Engineer: The target is a ribbon-helix-helix CopG domain-containing protein from Chromatiaceae, possibly a single domain of it: MKTTVRMTSAMRESLRNAAKAYGGKGKSRWVREALEALNADDPCLTTVGHGESAFVPECSDQVILGPGDSDLLEQMVARIRKQDPLAEGVQSQILRAAIRGRLQRST

The starting nanobody, numbered sequentially like the target, is: DVQLVESGGGLVQPGGSLRLSCAYSGSSFSISAMDWYRQAPGKERELVAGIFRRGSTKADSTNYADSVKGRFTISRDSAKNTVYLQMNSLKPEDTAVYYCNAFGRVSGRAQYYWGQGTQVTVSS

In silico complex, binder last:
Amino acid sequence: MKTTVRMTSAMRESLRNAAKAYGGKGKSRWVREALEALNADDPCLTTVGHGESAFVPECSDQVILGPGDSDLLEQMVARIRKQDPLAEGVQSQILRAAIRGRLQRST
Amino acid sequence: DVQLVESGGGLVQPGGSLRLSCAYSGSSFSISAMDWYRQAPGKERELVAGIFRRGSTKADSTNYADSVKGRFTISRDSAKNTVYLQMNSLKPEDTAVYYCNAFGRVSGRAQYYWGQGTQVTVSS
Repeated sequence: MKTTVRMTSAMRESLRNAAKAYGGKGKSRWVREALEALNADDPCLTTVGHGESAFVPECSDQVILGPGDSDLLEQMVARIRKQDPLAEGVQSQILRAAIRGRLQRST
Repeated sequence: DVQLVESGGGLVQPGGSLRLSCAYSGSSFSISAMDWYRQAPGKERELVAGIFRRGSTKADSTNYADSVKGRFTISRDSAKNTVYLQMNSLKPEDTAVYYCNAFGRVSGRAQYYWGQGTQVTVSS
């Protein structure tokens, strides 16, 4: 499943640079691993939205999620929407938090 | 509601030091991260340093902008509901208004609060 992630140019560059070691389809694999790490490290999703009070995503990137990771993402979205039914952009927020978390761990 | 009060700004010579404080209050808000941002005249507001917890870990995690690594240190005193930014080896390019930002989720909703800012001026 293709998924669009809204992000800044800086995050897109950092993501693409971090994924270079994975080869041609490495970006999607890198992001899937980041999503799984977010679930393990922050199951209550307390970091989703952190640093985003004035966030203006001017770019996007596409990632391919397998069935297991698509289900995981949908469950995470549902957890947030159960508490905040009017939440918008939650899927991209979750994926950005996953990407940020893995990038911070790499540095 | 959460209220943030910054203090500790001022005029300092290059190479000098300042310590900024951000005191927060509000018993109903679950704060998971505290950040310092700065904004110089004519520039966009940028992240300087952040301190946050992920899940139930015992230790805070921190991050820093590349321009301040090794010079600035963020820390938290949870007993006093205060976050500090120790700024050493100050340079003229550190001149800005520094803002405290609190983040947390309340009933699944992301909440962001800003202080009013404190001026830091680094000049001969």

Analyst: All structures and binding effects here are computed estimates that only experiments could confirm.

Engineer: The binder's Gly108, in CDR3, just brushes target Ile80, Gln83 and Asp84. Should the G108V variant bind worse than the parent sequence?

Analyst: Yes, it is predicted to bind worse, and it has no reliable placement on the target. Valine branches right beside the backbone, which may be an awkward shape here.

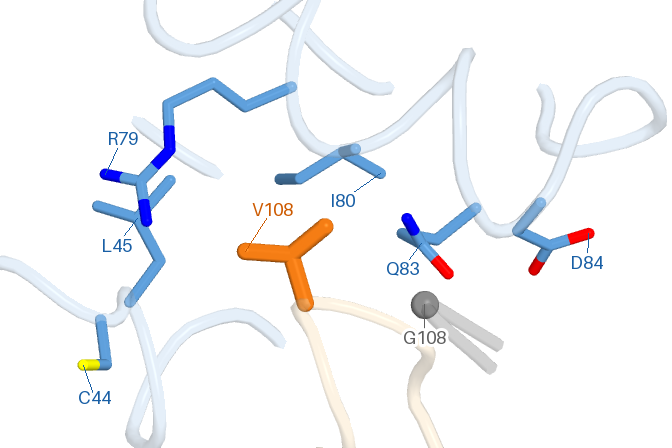
G108V near target Cys44, Leu45, Arg79, Ile80, Gln83 and Asp84, with old side chains gray, new ones orange and target residues blue. Dashes in these pictures mark polar contacts in a single prediction; some don't hold up in repeat predictions, and the text doesn't count them.

Engineer: Binder Ala33, in CDR1, rests against target His50. Categorise A33Q: affinity-enhancing, affinity-reducing or affinity-neutral.

Analyst: Affinity-reducing, by prediction, with the binding geometry left uncertain. A methyl group fits beside that histidine, and the longer glutamine probably lacks room.

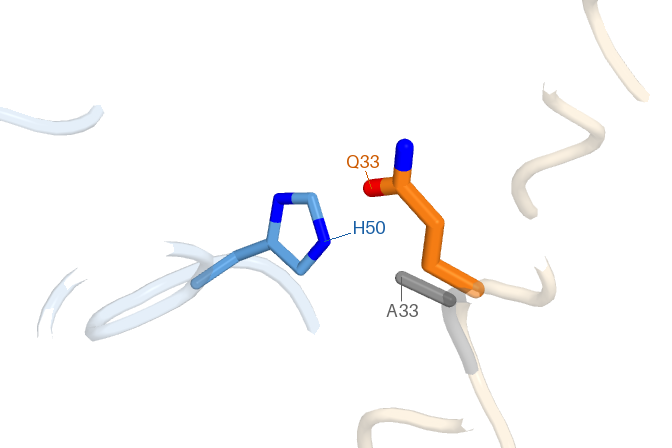
A33Q beside target His50.

Engineer: Binder Asp35, also in CDR1, touches and hydrogen-bonds to target His50. Would you expect D35G to help the binder engage?

Analyst: No, I expect it to hinder engagement, and no convincing complex emerges. Glycine cannot supply the carboxylate, so a polar partner for the histidine is presumably lost.

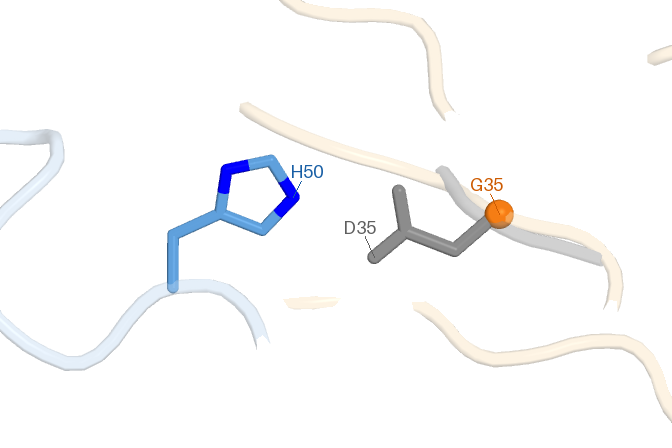
D35G overlaid on the parent's pose, with target His50.

Engineer: Should D35Y, replacing that same partner of target His50, bind worse than the parent sequence?

Analyst: Yes, the prediction is worse, again without a dependable pose. Since both removing and enlarging the side chain hurt, the site seems to suit aspartate's compact size and polarity.

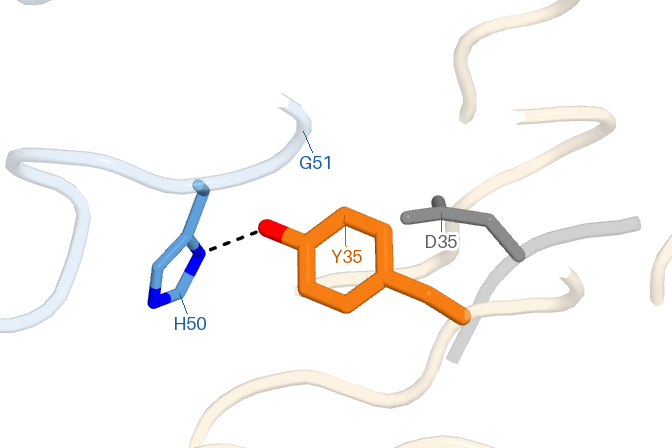
D35Y near target His50 and Gly51.

Engineer: The binder's Arg105, in CDR3, hydrogen-bonds to the backbone of target Val48. How would you categorise R105G?

Analyst: As affinity-reducing in the model, which cannot place it with confidence. Arginine's long side chain can donate hydrogen bonds to backbone carbonyls, and glycine likely forfeits that hold on the target loop.

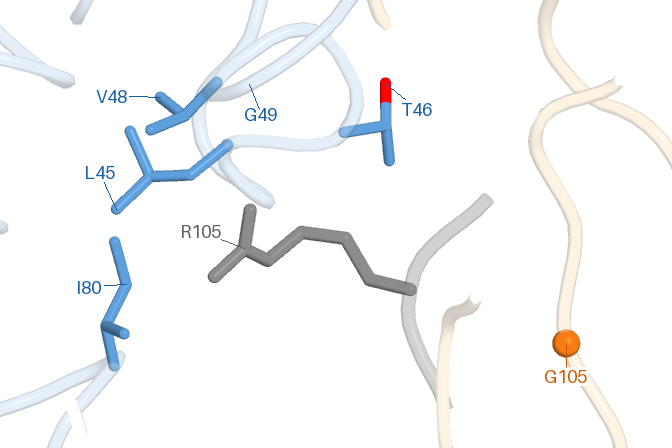
R105G overlaid on the parent's pose, with target Leu45, Thr46, Val48, Gly49 and Ile80.

Engineer: Would you expect R105D, at that same link to target Val48, to help?

Analyst: No, it should hinder engagement, and the computed pose is unreliable. Aspartate is short, negative and a hydrogen-bond acceptor. Together with glycine, it suggests this position needs reach and a donor.

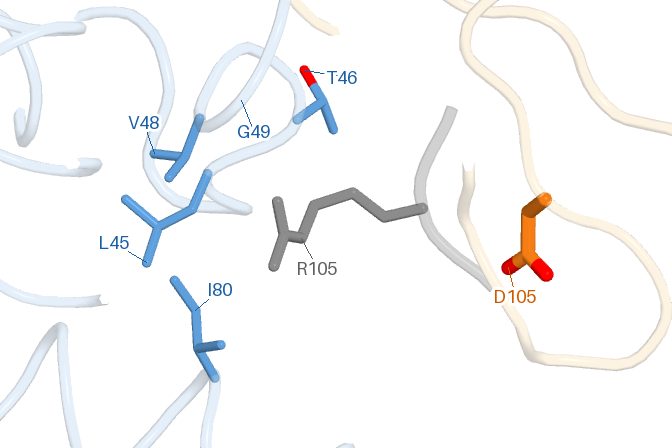
R105D overlaid on the parent's pose, with target Leu45, Thr46, Val48, Gly49 and Ile80.

Engineer: Binder Tyr112, in CDR3, hydrogen-bonds to the target's Gly49 backbone and lies against Gly49, Glu52 and Ser53. Should Y112L bind worse?

Analyst: Yes, worse than the parent sequence by prediction, with no clear docking position. Leucine lacks the ring and hydroxyl, which may matter while tyrosine is making these particular contacts.

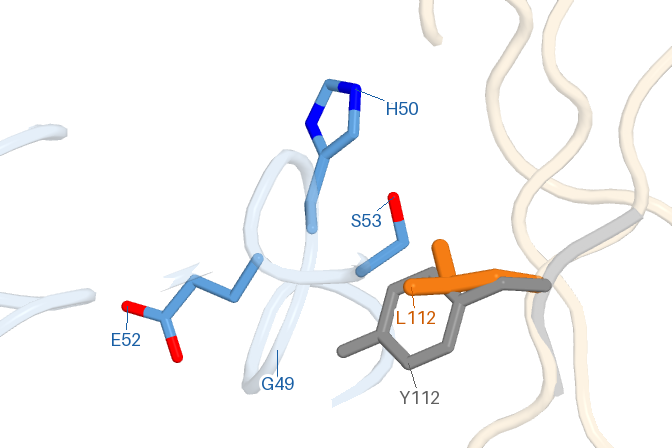
Y112L overlaid on the parent's pose, with target Gly49, His50, Glu52 and Ser53.

Engineer: Binder Gly104, in CDR3, has no consistent contact with the target. Which category fits G104E?

Analyst: Predicted affinity-enhancing, so it enters the parent sequence. The glutamate makes no lasting contact either, but neighbouring binder Arg105 now nestles against target Val48. Replacing a flexible glycine may steady CDR3, an indirect effect that the contacts cannot establish.

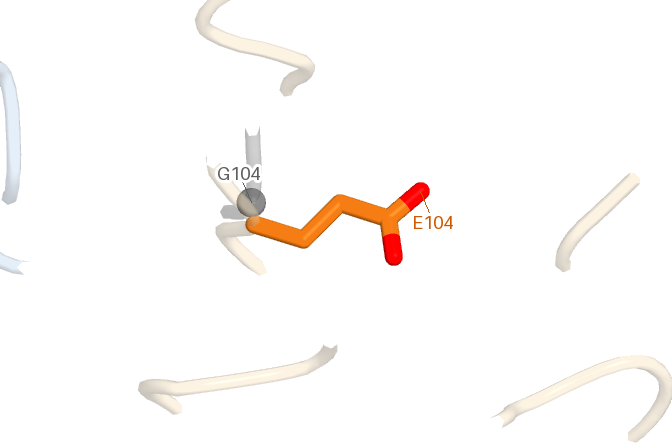
G104E, with no target residue close enough to be drawn.

Engineer: With Glu104 in place, would you expect G108Y to help, where binder Gly108 grazes target Ile80, Gln83 and Asp84?

Analyst: Yes, it is predicted to help, and it carries forward. Tyrosine contacts target Cys44 and Leu45 in the loop and Arg79, Ile80 and Gln83 in a helix. Its flat ring plausibly covers a partly hydrophobic patch that valine could not span.

Other contacts shift too. Binder framework Tyr37 gains hydrogen bonds to the backbone of target Gly51 and Ser53 and leans on Ser53. Meanwhile, binder Asp35 lets go of target His50, and binder Phe103 of target Thr47.

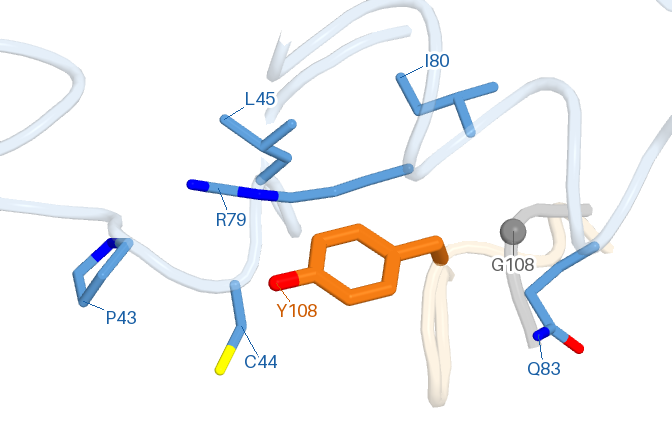
G108Y among target Pro43, Cys44, Leu45, Arg79, Ile80 and Gln83.

Engineer: Binder Phe52, in CDR2, sits against target His50 and Gln104. Should F52N bind worse than the parent sequence?

Analyst: No, it should bind better according to the prediction, and we keep it. Asparagine still touches His50 but no longer Gln104. A smaller polar group may suit these polar neighbours, though no new hydrogen bond appears to explain the gain.

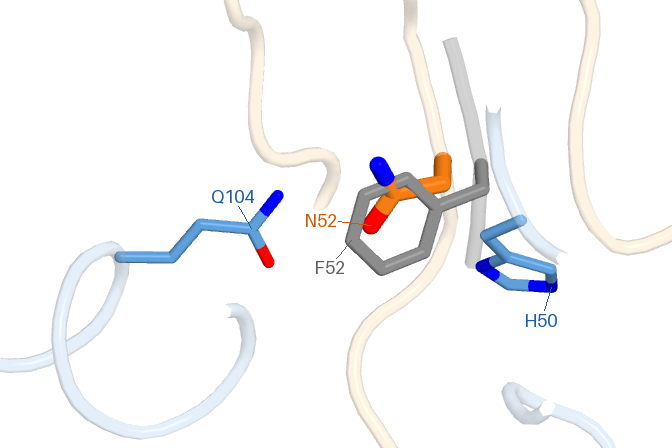
F52N near target His50 and Gln104.

Engineer: In the current parent, binder Tyr112 touches only target Ser53. How would you categorise Y112I?

Analyst: Affinity-enhancing, as computed, and it joins the parent sequence. Isoleucine keeps the Ser53 contact. Tyrosine had already lost its bond to Gly49, so its hydroxyl may have become dispensable. Leucine was tried in a different parent, so we cannot tell whether side-chain shape or context separates the results.

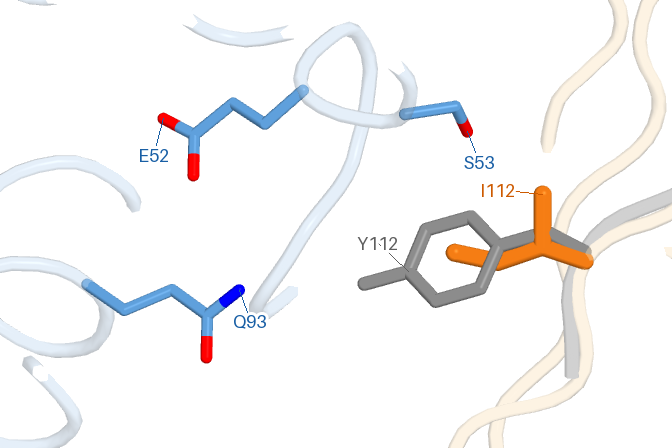
Y112I near target Glu52, Ser53 and Gln93.

Engineer: Binder Phe103, in CDR3, lies along target Val48, Gly49 and His50. Would you expect F103R to help?

Analyst: No, I expect it to hinder engagement severely, and no credible pose remains. Glycine leaves the target backbone open to a flat ring. Arginine probably fits that surface poorly and brings a charge that is costly to bury.

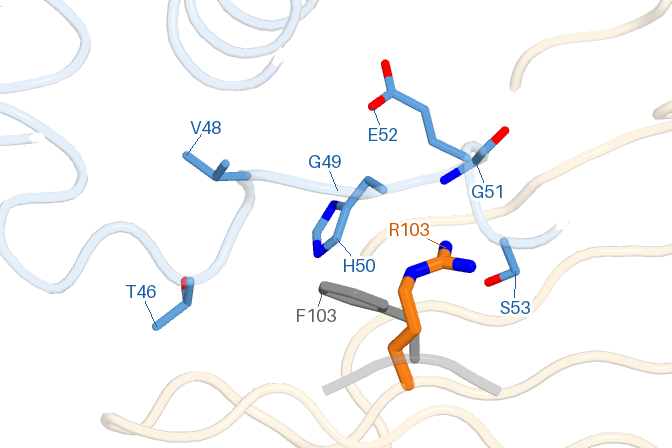
F103R overlaid on the parent's pose, with target Thr46, Val48, Gly49, His50, Gly51, Glu52 and Ser53.

Engineer: Binder Arg54, in CDR2, touches target Thr47 and sits near the target's Arg105, another positive charge. Should R54S bind worse?

Analyst: No, predicted binding is about the same, and Arg54 stays. Serine holds no regular contact, while binder Ser56 picks up target Asp41. Relief from charge repulsion and the new contact may offset what is lost.

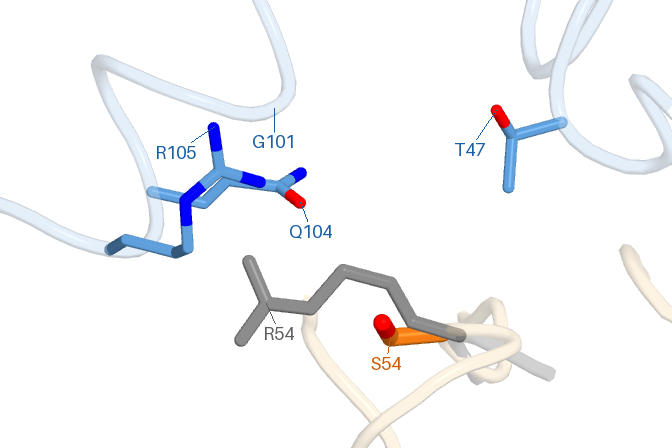
R54S near target Thr47, Gly101, Gln104 and Arg105.

Engineer: Binder Asp35 now only skims target Gly51. Which category fits D35F?

Analyst: Strongly affinity-reducing, by prediction, with no trustworthy complex. Even without its His50 bond, aspartate is hard to replace. Phenylalanine, like tyrosine, may crowd the target loop, while the glycine result suggests that smallness alone is not enough.

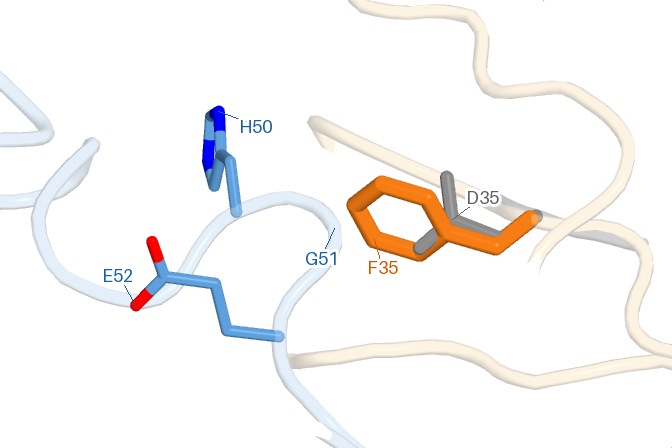
D35F overlaid on the parent's pose, with target His50, Gly51 and Glu52.

Engineer: Binder Tyr108 contacts target Cys44, Leu45, Arg79, Ile80 and Gln83, and here hydrogen-bonds to the Pro43 backbone. Would you expect Y108Q to help?

Analyst: No, it should greatly hinder engagement, and the model cannot settle on a pose. Glutamine can hydrogen-bond but lacks a broad ring. Taken with glycine and valine, this points to aromatic surface as the likely advantage.

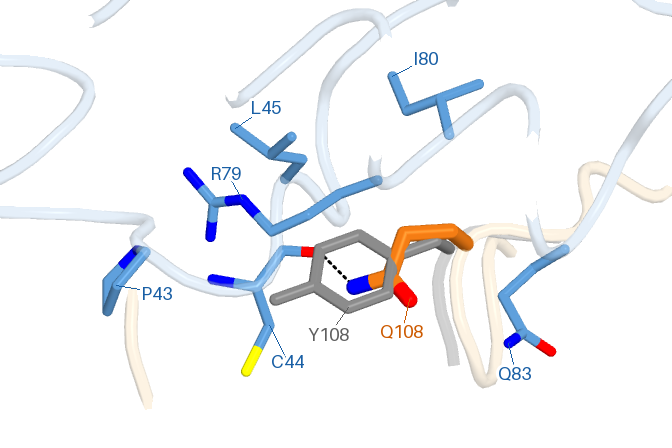
Y108Q among target Pro43, Cys44, Leu45, Arg79, Ile80 and Gln83.

Engineer: Binder Gly55, in CDR2, makes no persistent target contact. Should G55L bind worse than the parent sequence?

Analyst: No, it is predicted to bind about equally well, and the parent is unchanged. Leucine reaches target Asp42, but a hydrophobic group probably gains little from touching a charged one.

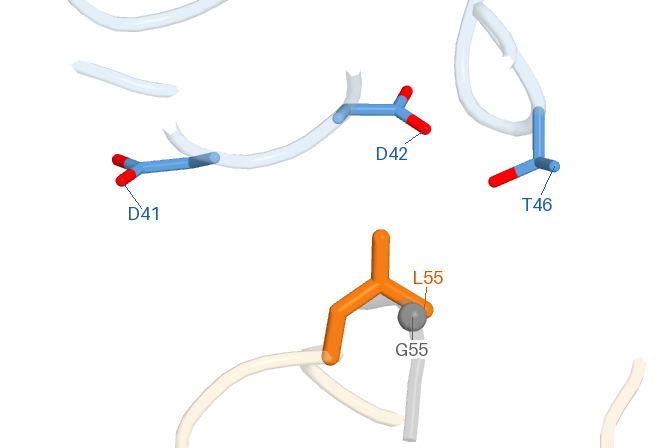
G55L near target Asp41, Asp42 and Thr46.

Engineer: Binder Ser32, in CDR1, now hydrogen-bonds to target His50. How would you categorise S32T?

Analyst: Affinity-enhancing in the prediction, so the mutation is retained. Threonine preserves that bond. Its extra methyl may help orient the hydroxyl, although the contacts themselves show no difference.

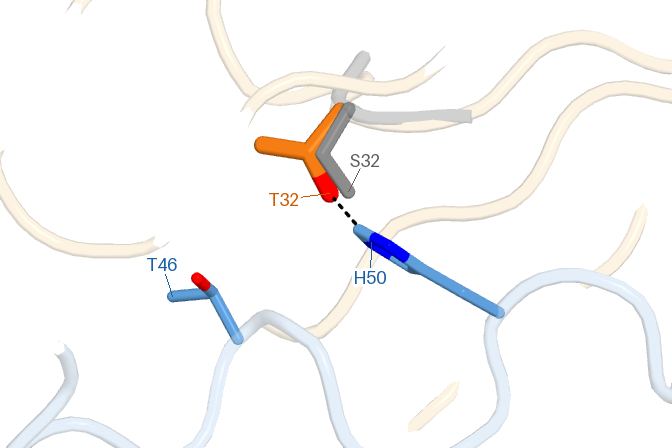
S32T near target Thr46 and His50.

Engineer: Binder Asn101, in CDR3, hydrogen-bonds to target Ser53. Would you expect N101T to help?

Analyst: No, it is predicted to hinder engagement badly. Threonine has no stable target contact. Binder Asp35 regains its bond to target His50, but binder Thr32 loses its own. Binder Ile112 also leaves target Ser53, and framework Trp114 leaves target Ala54. Threonine may be too short to replace the amide, letting the whole loop shift.

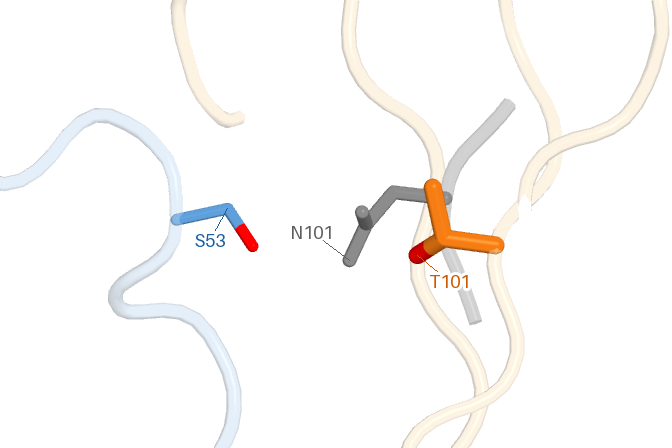
N101T beside target Ser53.

Engineer: Which design is best overall?

Analyst: The one carrying S32T, F52N, G104E, G108Y and Y112I. It is predicted to bind far better than the start, with a confidently modelled interface: DVQLVESGGGLVQPGGSLRLSCAYSGSSFSITAMDWYRQAPGKERELVAGINRRGSTKADSTNYADSVKGRFTISRDSAKNTVYLQMNSLKPEDTAVYYCNAFERVSYRAQIYWGQGTQVTVSS

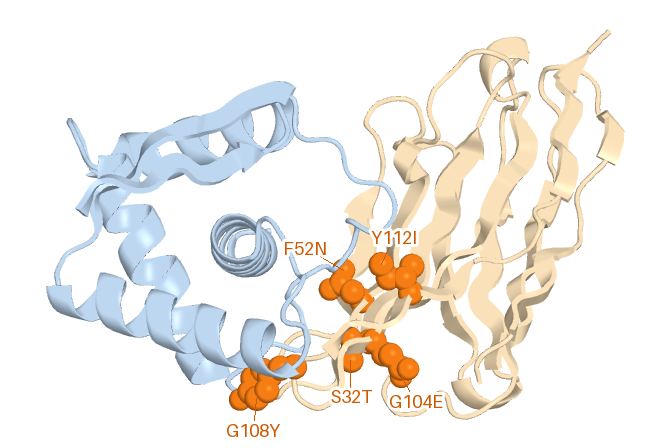
The final complex, with the target pale blue, the binder pale orange and side chains that differ from the start as orange spheres.

Engineer: What does this target want from a binder?

Analyst: The predictions favor a close fit along the target loop from Cys44 to Ala54. Around target His50, they favor compact binder residues: Thr32 for a hydrogen bond, with Ala33 and Asn52 alongside. Binder Phe103 lays a ring along target Val48 to His50, and binder Arg105 bonds to the backbone of target Leu45 and Val48.

Binder Tyr108 supplies an aromatic bridge between that loop and the helix bearing target Ile80. Around target Ser53, the models favor hydrogen bonds from binder Asn101 and Tyr37, with Ile112 and Trp114 close against it. Binder Glu104 and Asp35 are worth keeping despite little direct contact, while positions 54 and 55 appear more tolerant.

On the binder, the predictions argue against bulk at 33, glycine or aromatics at 35, threonine at 101, arginine at 103, glycine or aspartate at 105, and valine or glutamine at 108.